# Side-chain swaps in a minibinder against a DUF4258 protein

The target was a DUF4258 domain-containing protein from Bacillaceae.

Target sequence: MKILQEIKKVLMGGNGYFVIGHHVKKRLLDRGYVKGDIIGVIYNGNVVEVQYDQTFKTLKYVIAGSDLDGHPMVIVVARLPQHVFKVVTVMPPLDKNRFDRCI

Starting minibinder: QLPFFKLSEENREAIKALRALAEKTTDPEERELIWNAIALIKAKATKDPDVSYDEEMKKRMWEFAKKNPVMRAVFKMLFLDPKNQ

Here is the predicted structure of the unmutated complex.
């Protein structure tokens, strides 16, 4: 919950950066998503898990919410130094005909 | 009030029809074009400058639209309707 308030401050023009990772950005179109879906999850969603990435020594926040057309959507946001928040994963609904969700 | 973008009734109905089509479409390339169409509707509605298509995608969508009335209606809305350009 507090992390979402920090991200919202950055989105409103506060100190820091909110970035969509390059690999995520390339895949949005093929998954029926736009940046607006991701922003919507920041505003309408909740943190459902906090993960520690031992490789990059960063915290990752799993945030679940709704996309622009009201369907479940999950994003993963890495908290990086200097108030940088990076979307590193977007997880579509469990639709096996659309995606193989398992990584 | 925080800025949430709300999709128009026309856009919501188009996306609903596309999702229903995707459920009954088994061809992976056709399913991808359906998801591309959903993203393009959202991109125009939210004025997302980072979402783009190339002419090859538009051509593939038209080939699908020639044989599918849902895709045809959406193609006309996305690319042919002057009020959406």
């Amino acid at each position: 919950m507090k992390i979402l308030q920090e991200i919202k401050k950055v989105l409103m023009g506060g100190n820091g950066y909110f970035v969509i990772g390059h690999h995520v950005k390339k895949r949005l179109l093929d998954r029926g998503y736009v940046k607006g879906d991701i922003i919507g999850v920041i505003y309408n969603g909740n943190v459902v898990e906090v993960q520690y990435d031992q490789t990059f020594k960063t915290l990752k926040y799993v945030i679940a919410g709704s996309d622009l057309d009201g369907h479940p959507m999950v994003i993963v946001v890495a908290r990086l130094p200097q108030h940088v928040f990076k979307v590193v994963t977007v997880m579509p609904p469990l639709d096996k005909n659309r995606f193989d969700r398992c990584i | 009030q925080l800025p949430f973008f709300k999709l128009s009734e026309e856009n919501r109905e188009a996306i609903k029809a596309l999702r229903a089509l995707a459920e009954k479409t088994t061809d992976p390339e056709e399913r991808e074009l359906i998801w591309n169409a959903i993203a393009l509707i959202k991109a125009k509605a939210t004025k997302d400058p980072d979402v783009s298509y190339d002419e090859e995608m538009k051509k593939r969508m038209w080939e699908f639209a020639k044989k599918n009335p849902v895709m045809r209606a959406v193609f006309k809305m996305l690319f042919l309707d002057p009020k959406n350009q």

Every structure and outcome described here was computed, and none was measured.

## Helix 2 and the N-terminal loop

The first mutant carried K42N, and predicted binding went sharply downward. In the starting design, K42 on binder helix 2 formed a salt bridge with target D37, packed against target V34 and D37, and hydrogen-bonded to the backbone of target G32. With asparagine there, the binder could not be placed reliably. Asparagine is short and neutral, so it probably lacked both the reach and the charge for this site. The starting sequence remained the working design, the best so far and the basis for the next swap.

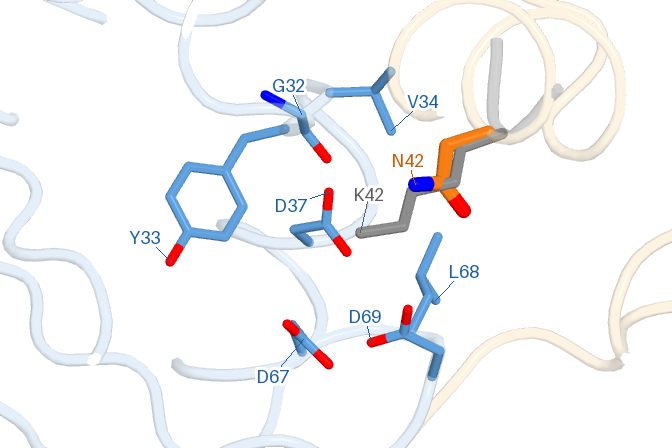
K42N laid onto the earlier design's pose, with the old side chain gray, the new one orange and target residues, including G32, V34 and D37, blue. Each close-up shows one of several predicted models, with close polar atoms joined by dashes; the discussion ignores those that don't recur across predictions.

The predicted grip of the N36R mutant on the target loosened. N36, also on helix 2, had packed against target L29 and hydrogen-bonded to its backbone and to target D30. Arginine kept the packing and formed a salt bridge with D30, but binder L40 and M57 lost contact with target L29, and binder V51 with target V34. The larger side chain may have disturbed the surrounding fit, a cost that a new salt bridge from binder D50 to target K35 did not repay.

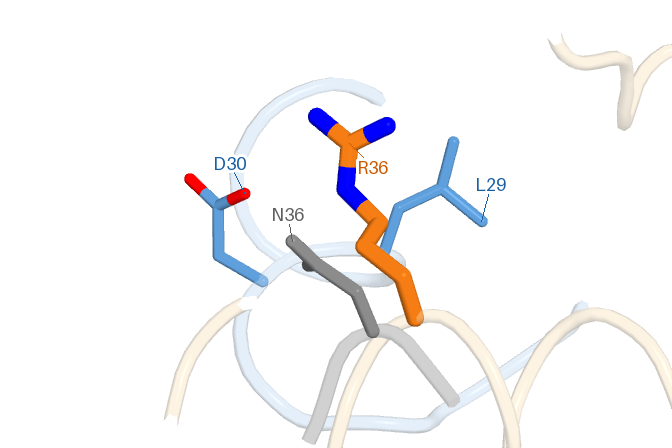
N36R beside target L29 and D30.

After P3W, modelled binding remained comparable to that of the working design. P3, in the binder's N-terminal loop, had no steady partner. Tryptophan packed against target I39, while neighbouring binder L2 lost its contact with target Y43. One hydrophobic contact seemed to have been traded for another, and the swap was not kept.

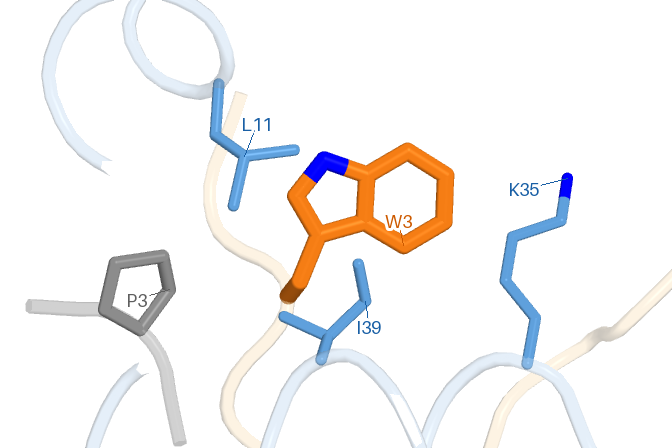
P3W near target L11, K35 and I39, with the old binder laid onto the new pose.

When K42T was introduced, binding was predicted to weaken greatly. No dependable bound arrangement emerged to replace the lysine's contacts with target G32, V34 and D37. Threonine, like asparagine, can form hydrogen bonds but is short and uncharged. Together these mutants suggested that polarity alone was not enough at position 42.

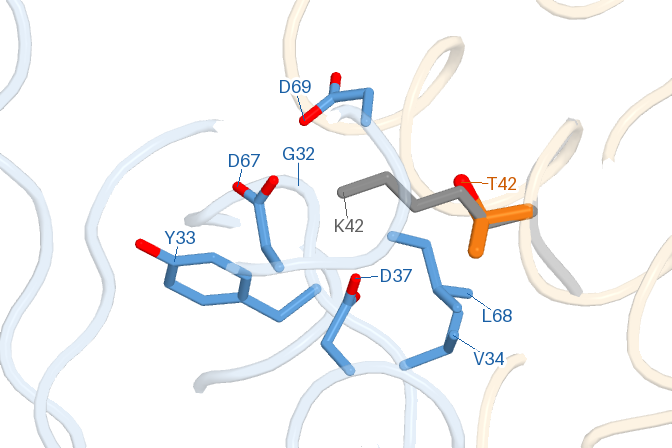
K42T laid onto the earlier design's pose, near target G32, V34 and D37.

I38S appeared to impair binding in the prediction. I38 on helix 2 had packed against target G32, which serine only grazed. Glycine has no side chain, so a bulky nonpolar neighbour can rest directly on its backbone, and serine was probably too small to cover that surface. The salt bridge from binder D50 to target K35 appeared again, but this swap too was dropped.

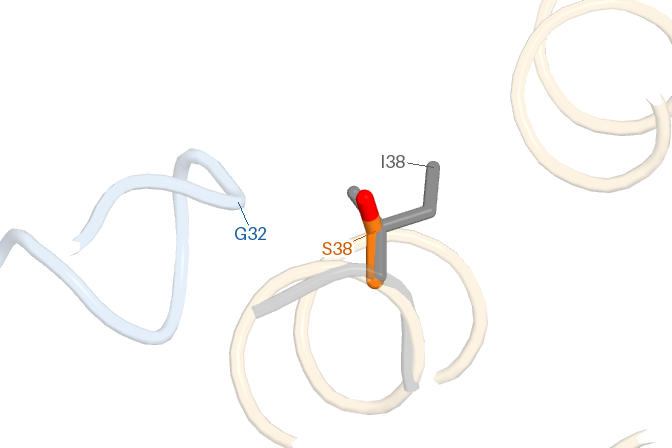
I38S beside target G32.

For N36M, the direction of predicted binding was steeply downward. The asparagine's contacts with target L29 and D30 gave way to a complex too uncertain to interpret. Methionine could in principle pack against leucine, but its side chain cannot donate a hydrogen bond to aspartate. This suggested that position 36 needed to offer target D30 a polar partner.

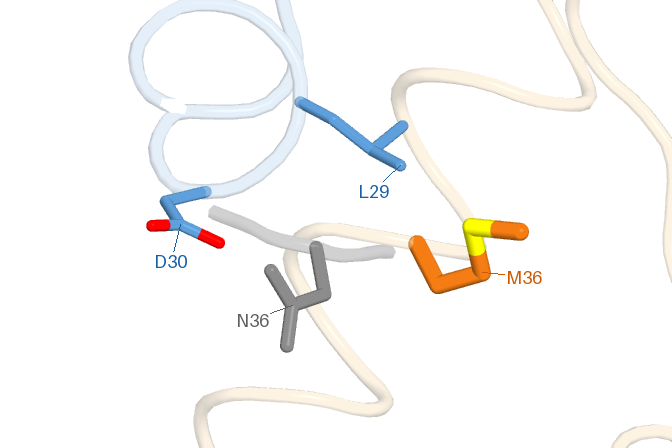
N36M with target L29 and D30.

## Helix 1 and the middle of helix 2

The modelled grip of the R19K mutant loosened. R19 on binder helix 1 had formed salt bridges with target D67 and D69 and packed against target H71. Lysine held on to D69 and H71, adding a hydrogen bond to the histidine, but lost D67. Elsewhere, binder L7 came off target D69, while binder P3, K42 and D50 gained contacts with target Y43, D69 and K35, respectively. Since the charge was unchanged, the likely difference was shape: arginine's broad guanidinium group can span neighbouring carboxylates more easily than lysine's compact amine.

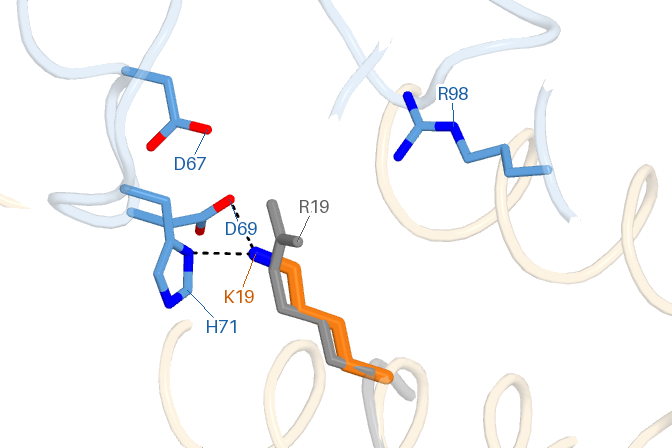
R19K among target D67, D69, H71 and R98.

Computed binding deteriorated after N36W. Tryptophan still packed against target L29 but made none of the asparagine's hydrogen bonds. As with arginine, binder L40 and M57 parted from target L29, and binder V51 from target V34. The same losses from such chemically different side chains pointed to bulk as a shared problem.

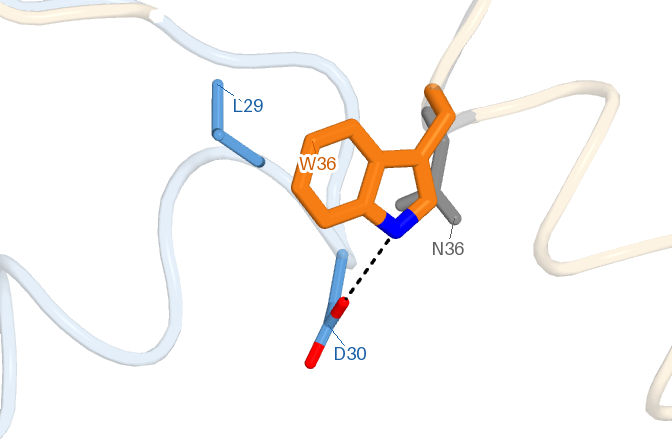
N36W next to target L29 and D30.

With W35I in the binder, binding was expected to weaken. W35 on helix 2 had only brushed target L29, D30, R31 and G32, yet the isoleucine mutant had no trustworthy placement on the target. Those light contacts did not readily explain the result. One possibility was that isoleucine, which branches close to the backbone, fitted this helical position poorly.

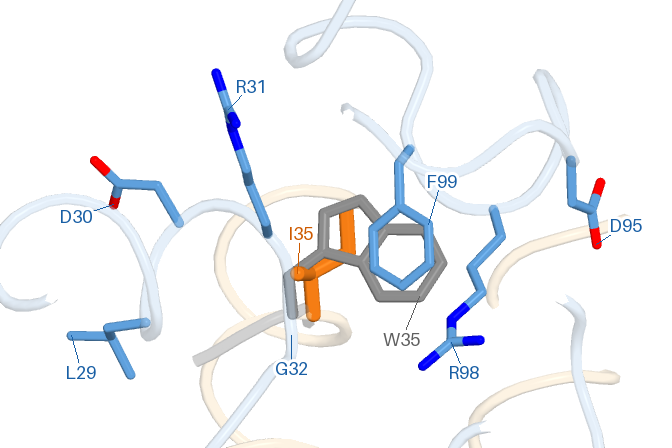
W35I with nearby target residues, including L29, D30, R31 and G32.

R19M appeared to impair predicted binding severely. The model no longer settled on a convincing complex. Methionine retains a long, flexible chain that might have packed against target H71, but it has no charge to offer target D67 and D69. Losing the arginine's salt bridges was the likely cause.

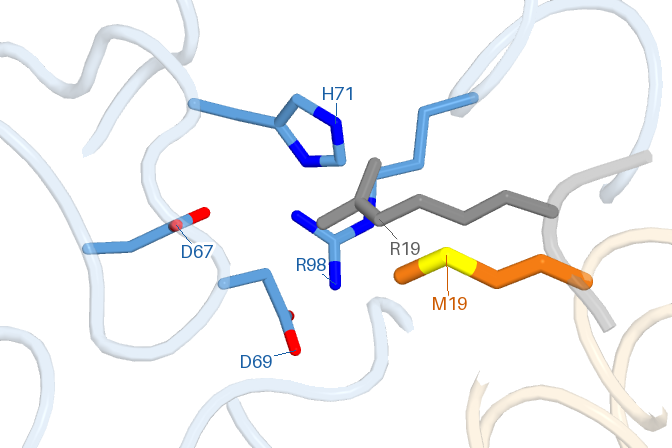
R19M with target D67, D69, H71 and R98.

R19S also sent predicted binding far downward. Serine has neither the charge to pair with target D67 and D69 nor much surface to lay against target H71, and the binder's position again became uncertain. The series at position 19 suggested that positive charge mattered most, with arginine's geometry adding a further advantage. The working design was still the starting sequence.

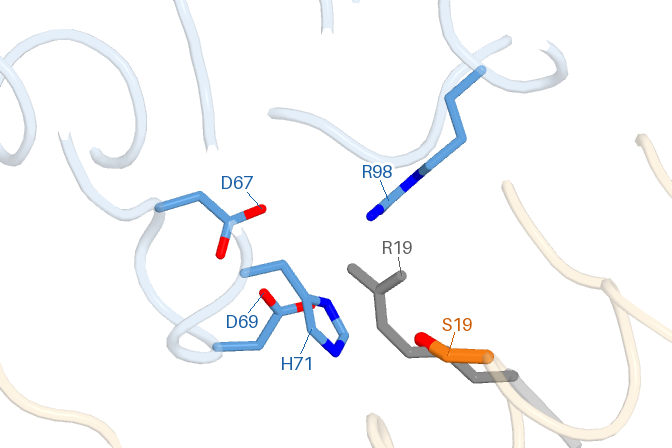
R19S near target D67, D69, H71 and R98.

The predicted grip of the N36Q mutant tightened. Glutamine kept the packing against target L29 and the hydrogen bond to target D30, although the hydrogen bond to the L29 backbone disappeared. That bond was evidently dispensable, and no new contact accounted for the gain. Glutamine carries the same amide as asparagine on a chain one carbon longer, so it may have met D30 more comfortably without the bulk of arginine or tryptophan. N36Q was carried into the working design.

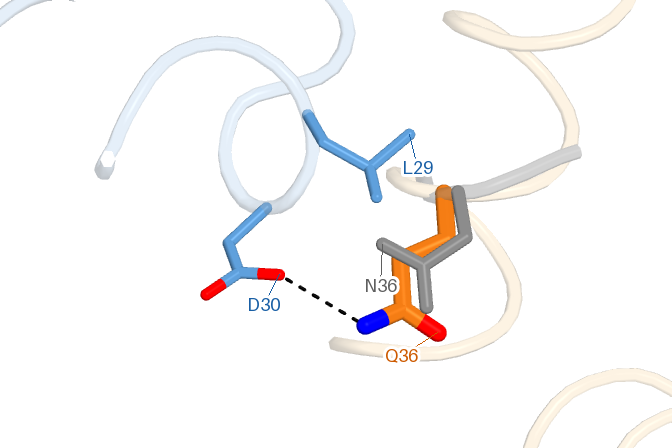
N36Q beside target L29 and D30.

## The margins of the interface

Predicted binding after S52T remained comparable to that of the new working design. In the loop following binder helix 2, serine and threonine alike only skimmed target L29. Binder E32 stopped packing against target D30, with no evident consequence. The added methyl group seemed to find little to do, and S52 was retained.

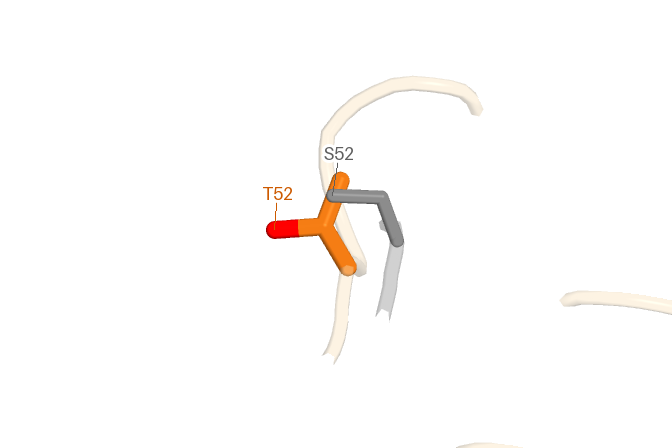
S52T, with no target residue close enough to be drawn.

When K44R was introduced, binding was predicted to stay about the same. Neither lysine nor arginine at this helix 2 position made lasting contact with the target. Residues two apart in a helix point in roughly opposite directions, which probably explained why position 44 sat idle while binder K42 was engaged. The swap was not kept.

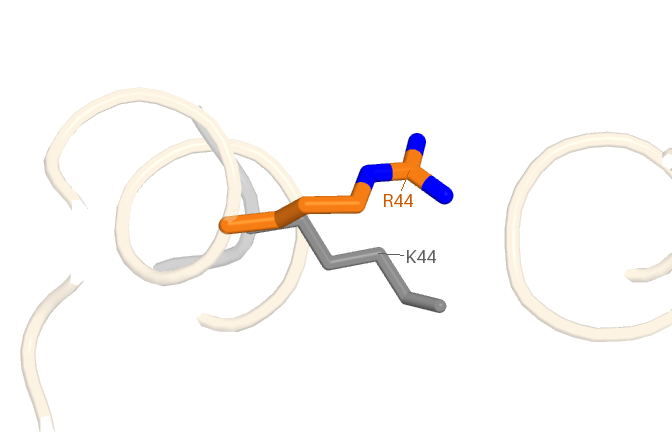
K44R, with no target residue near enough to appear.

E30D appeared to improve modelled binding. This binder position on helix 2, distinct from the target's own D30, had no steady target contact before or after, so the contacts did not explain the gain. Aspartate keeps the negative charge on a shorter side chain, and any effect was presumably indirect. E30D joined N36Q in the working design.

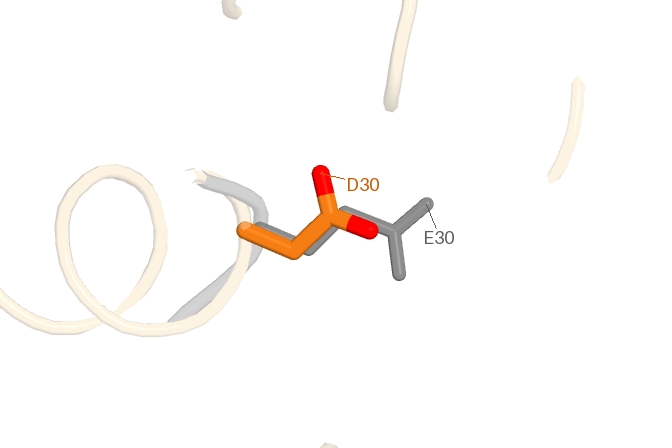
Binder swap E30D, with no target residue close enough to be shown.

## Helix 2 opposite target R31 and P93

For W35L, the direction of predicted binding was upward. In the working design, W35 by now packed against target R31, G32 and P93. Leucine kept R31 and P93 and let go of G32. Binder K42 gained salt bridges with target D67 and D69, while binder D48 lost its hydrogen bond to the backbone of target K35 and binder D50 its salt bridge with target K25. Binder R31 also came near the like-charged target R98.

The smaller side chain may have let helix 2 settle so that K42 reached more of the acidic patch. Leucine suits helices better than isoleucine does, but W35I had been tested before N36Q and E30D were present, so the contrast could not be assigned to shape alone. W35L was kept.

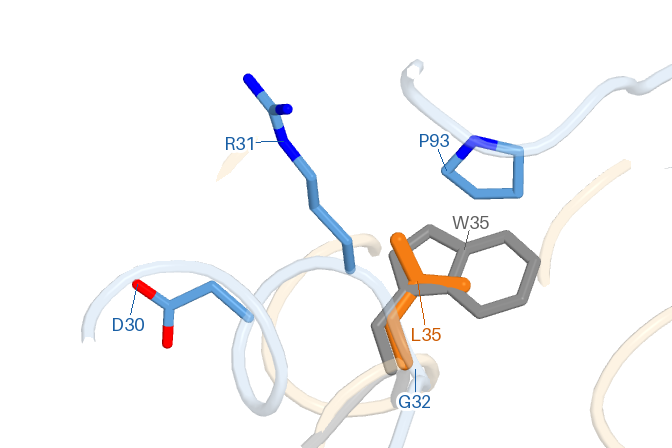
W35L among target D30, R31, G32 and P93.

## The whole interface

The best design overall combined E30D, W35L and N36Q. Its predicted binding was far better than that of the start, and its interface was modelled with confidence.

Final minibinder: QLPFFKLSEENREAIKALRALAEKTTDPEDRELILQAIALIKAKATKDPDVSYDEEMKKRMWEFAKKNPVMRAVFKMLFLDPKNQ

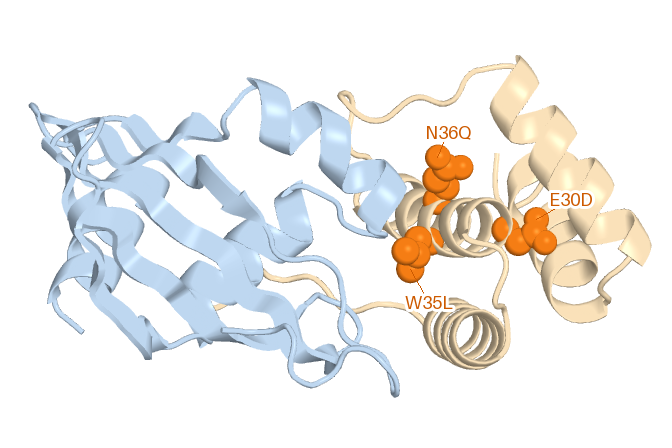
The final complex, with the target pale blue, the binder pale orange and the side chains that differ from the start as orange spheres.

The predictions favored long, positively charged side chains facing the target's aspartates. Binder position 19 did best with arginine, which engaged target D67, D69 and H71. Position 42 did best with lysine, which in the final design reached target D37, D67 and D69 as well as the G32 backbone. Every neutral replacement tried at either position was very costly.

Along helix 2, the predictions favored close packing by moderately sized residues: leucine at 35 against target R31 and P93, isoleucine at 38 over target G32, and glutamine at 36, lying on target L29 while hydrogen-bonding to target D30. Binder A39, L40 and M57 also packed against L29, though they were never varied. Aspartate was preferred to glutamate at binder position 30, for no clear structural reason.

The predictions argued against removing the charge at 19 or 42, shrinking 38 to serine, or putting a bulky or nonpolar residue at 36, and, at least in the starting background, against isoleucine at 35. They favored a binder that paired with the target's acidic residues while keeping helix 2 snug against target L29 and G32.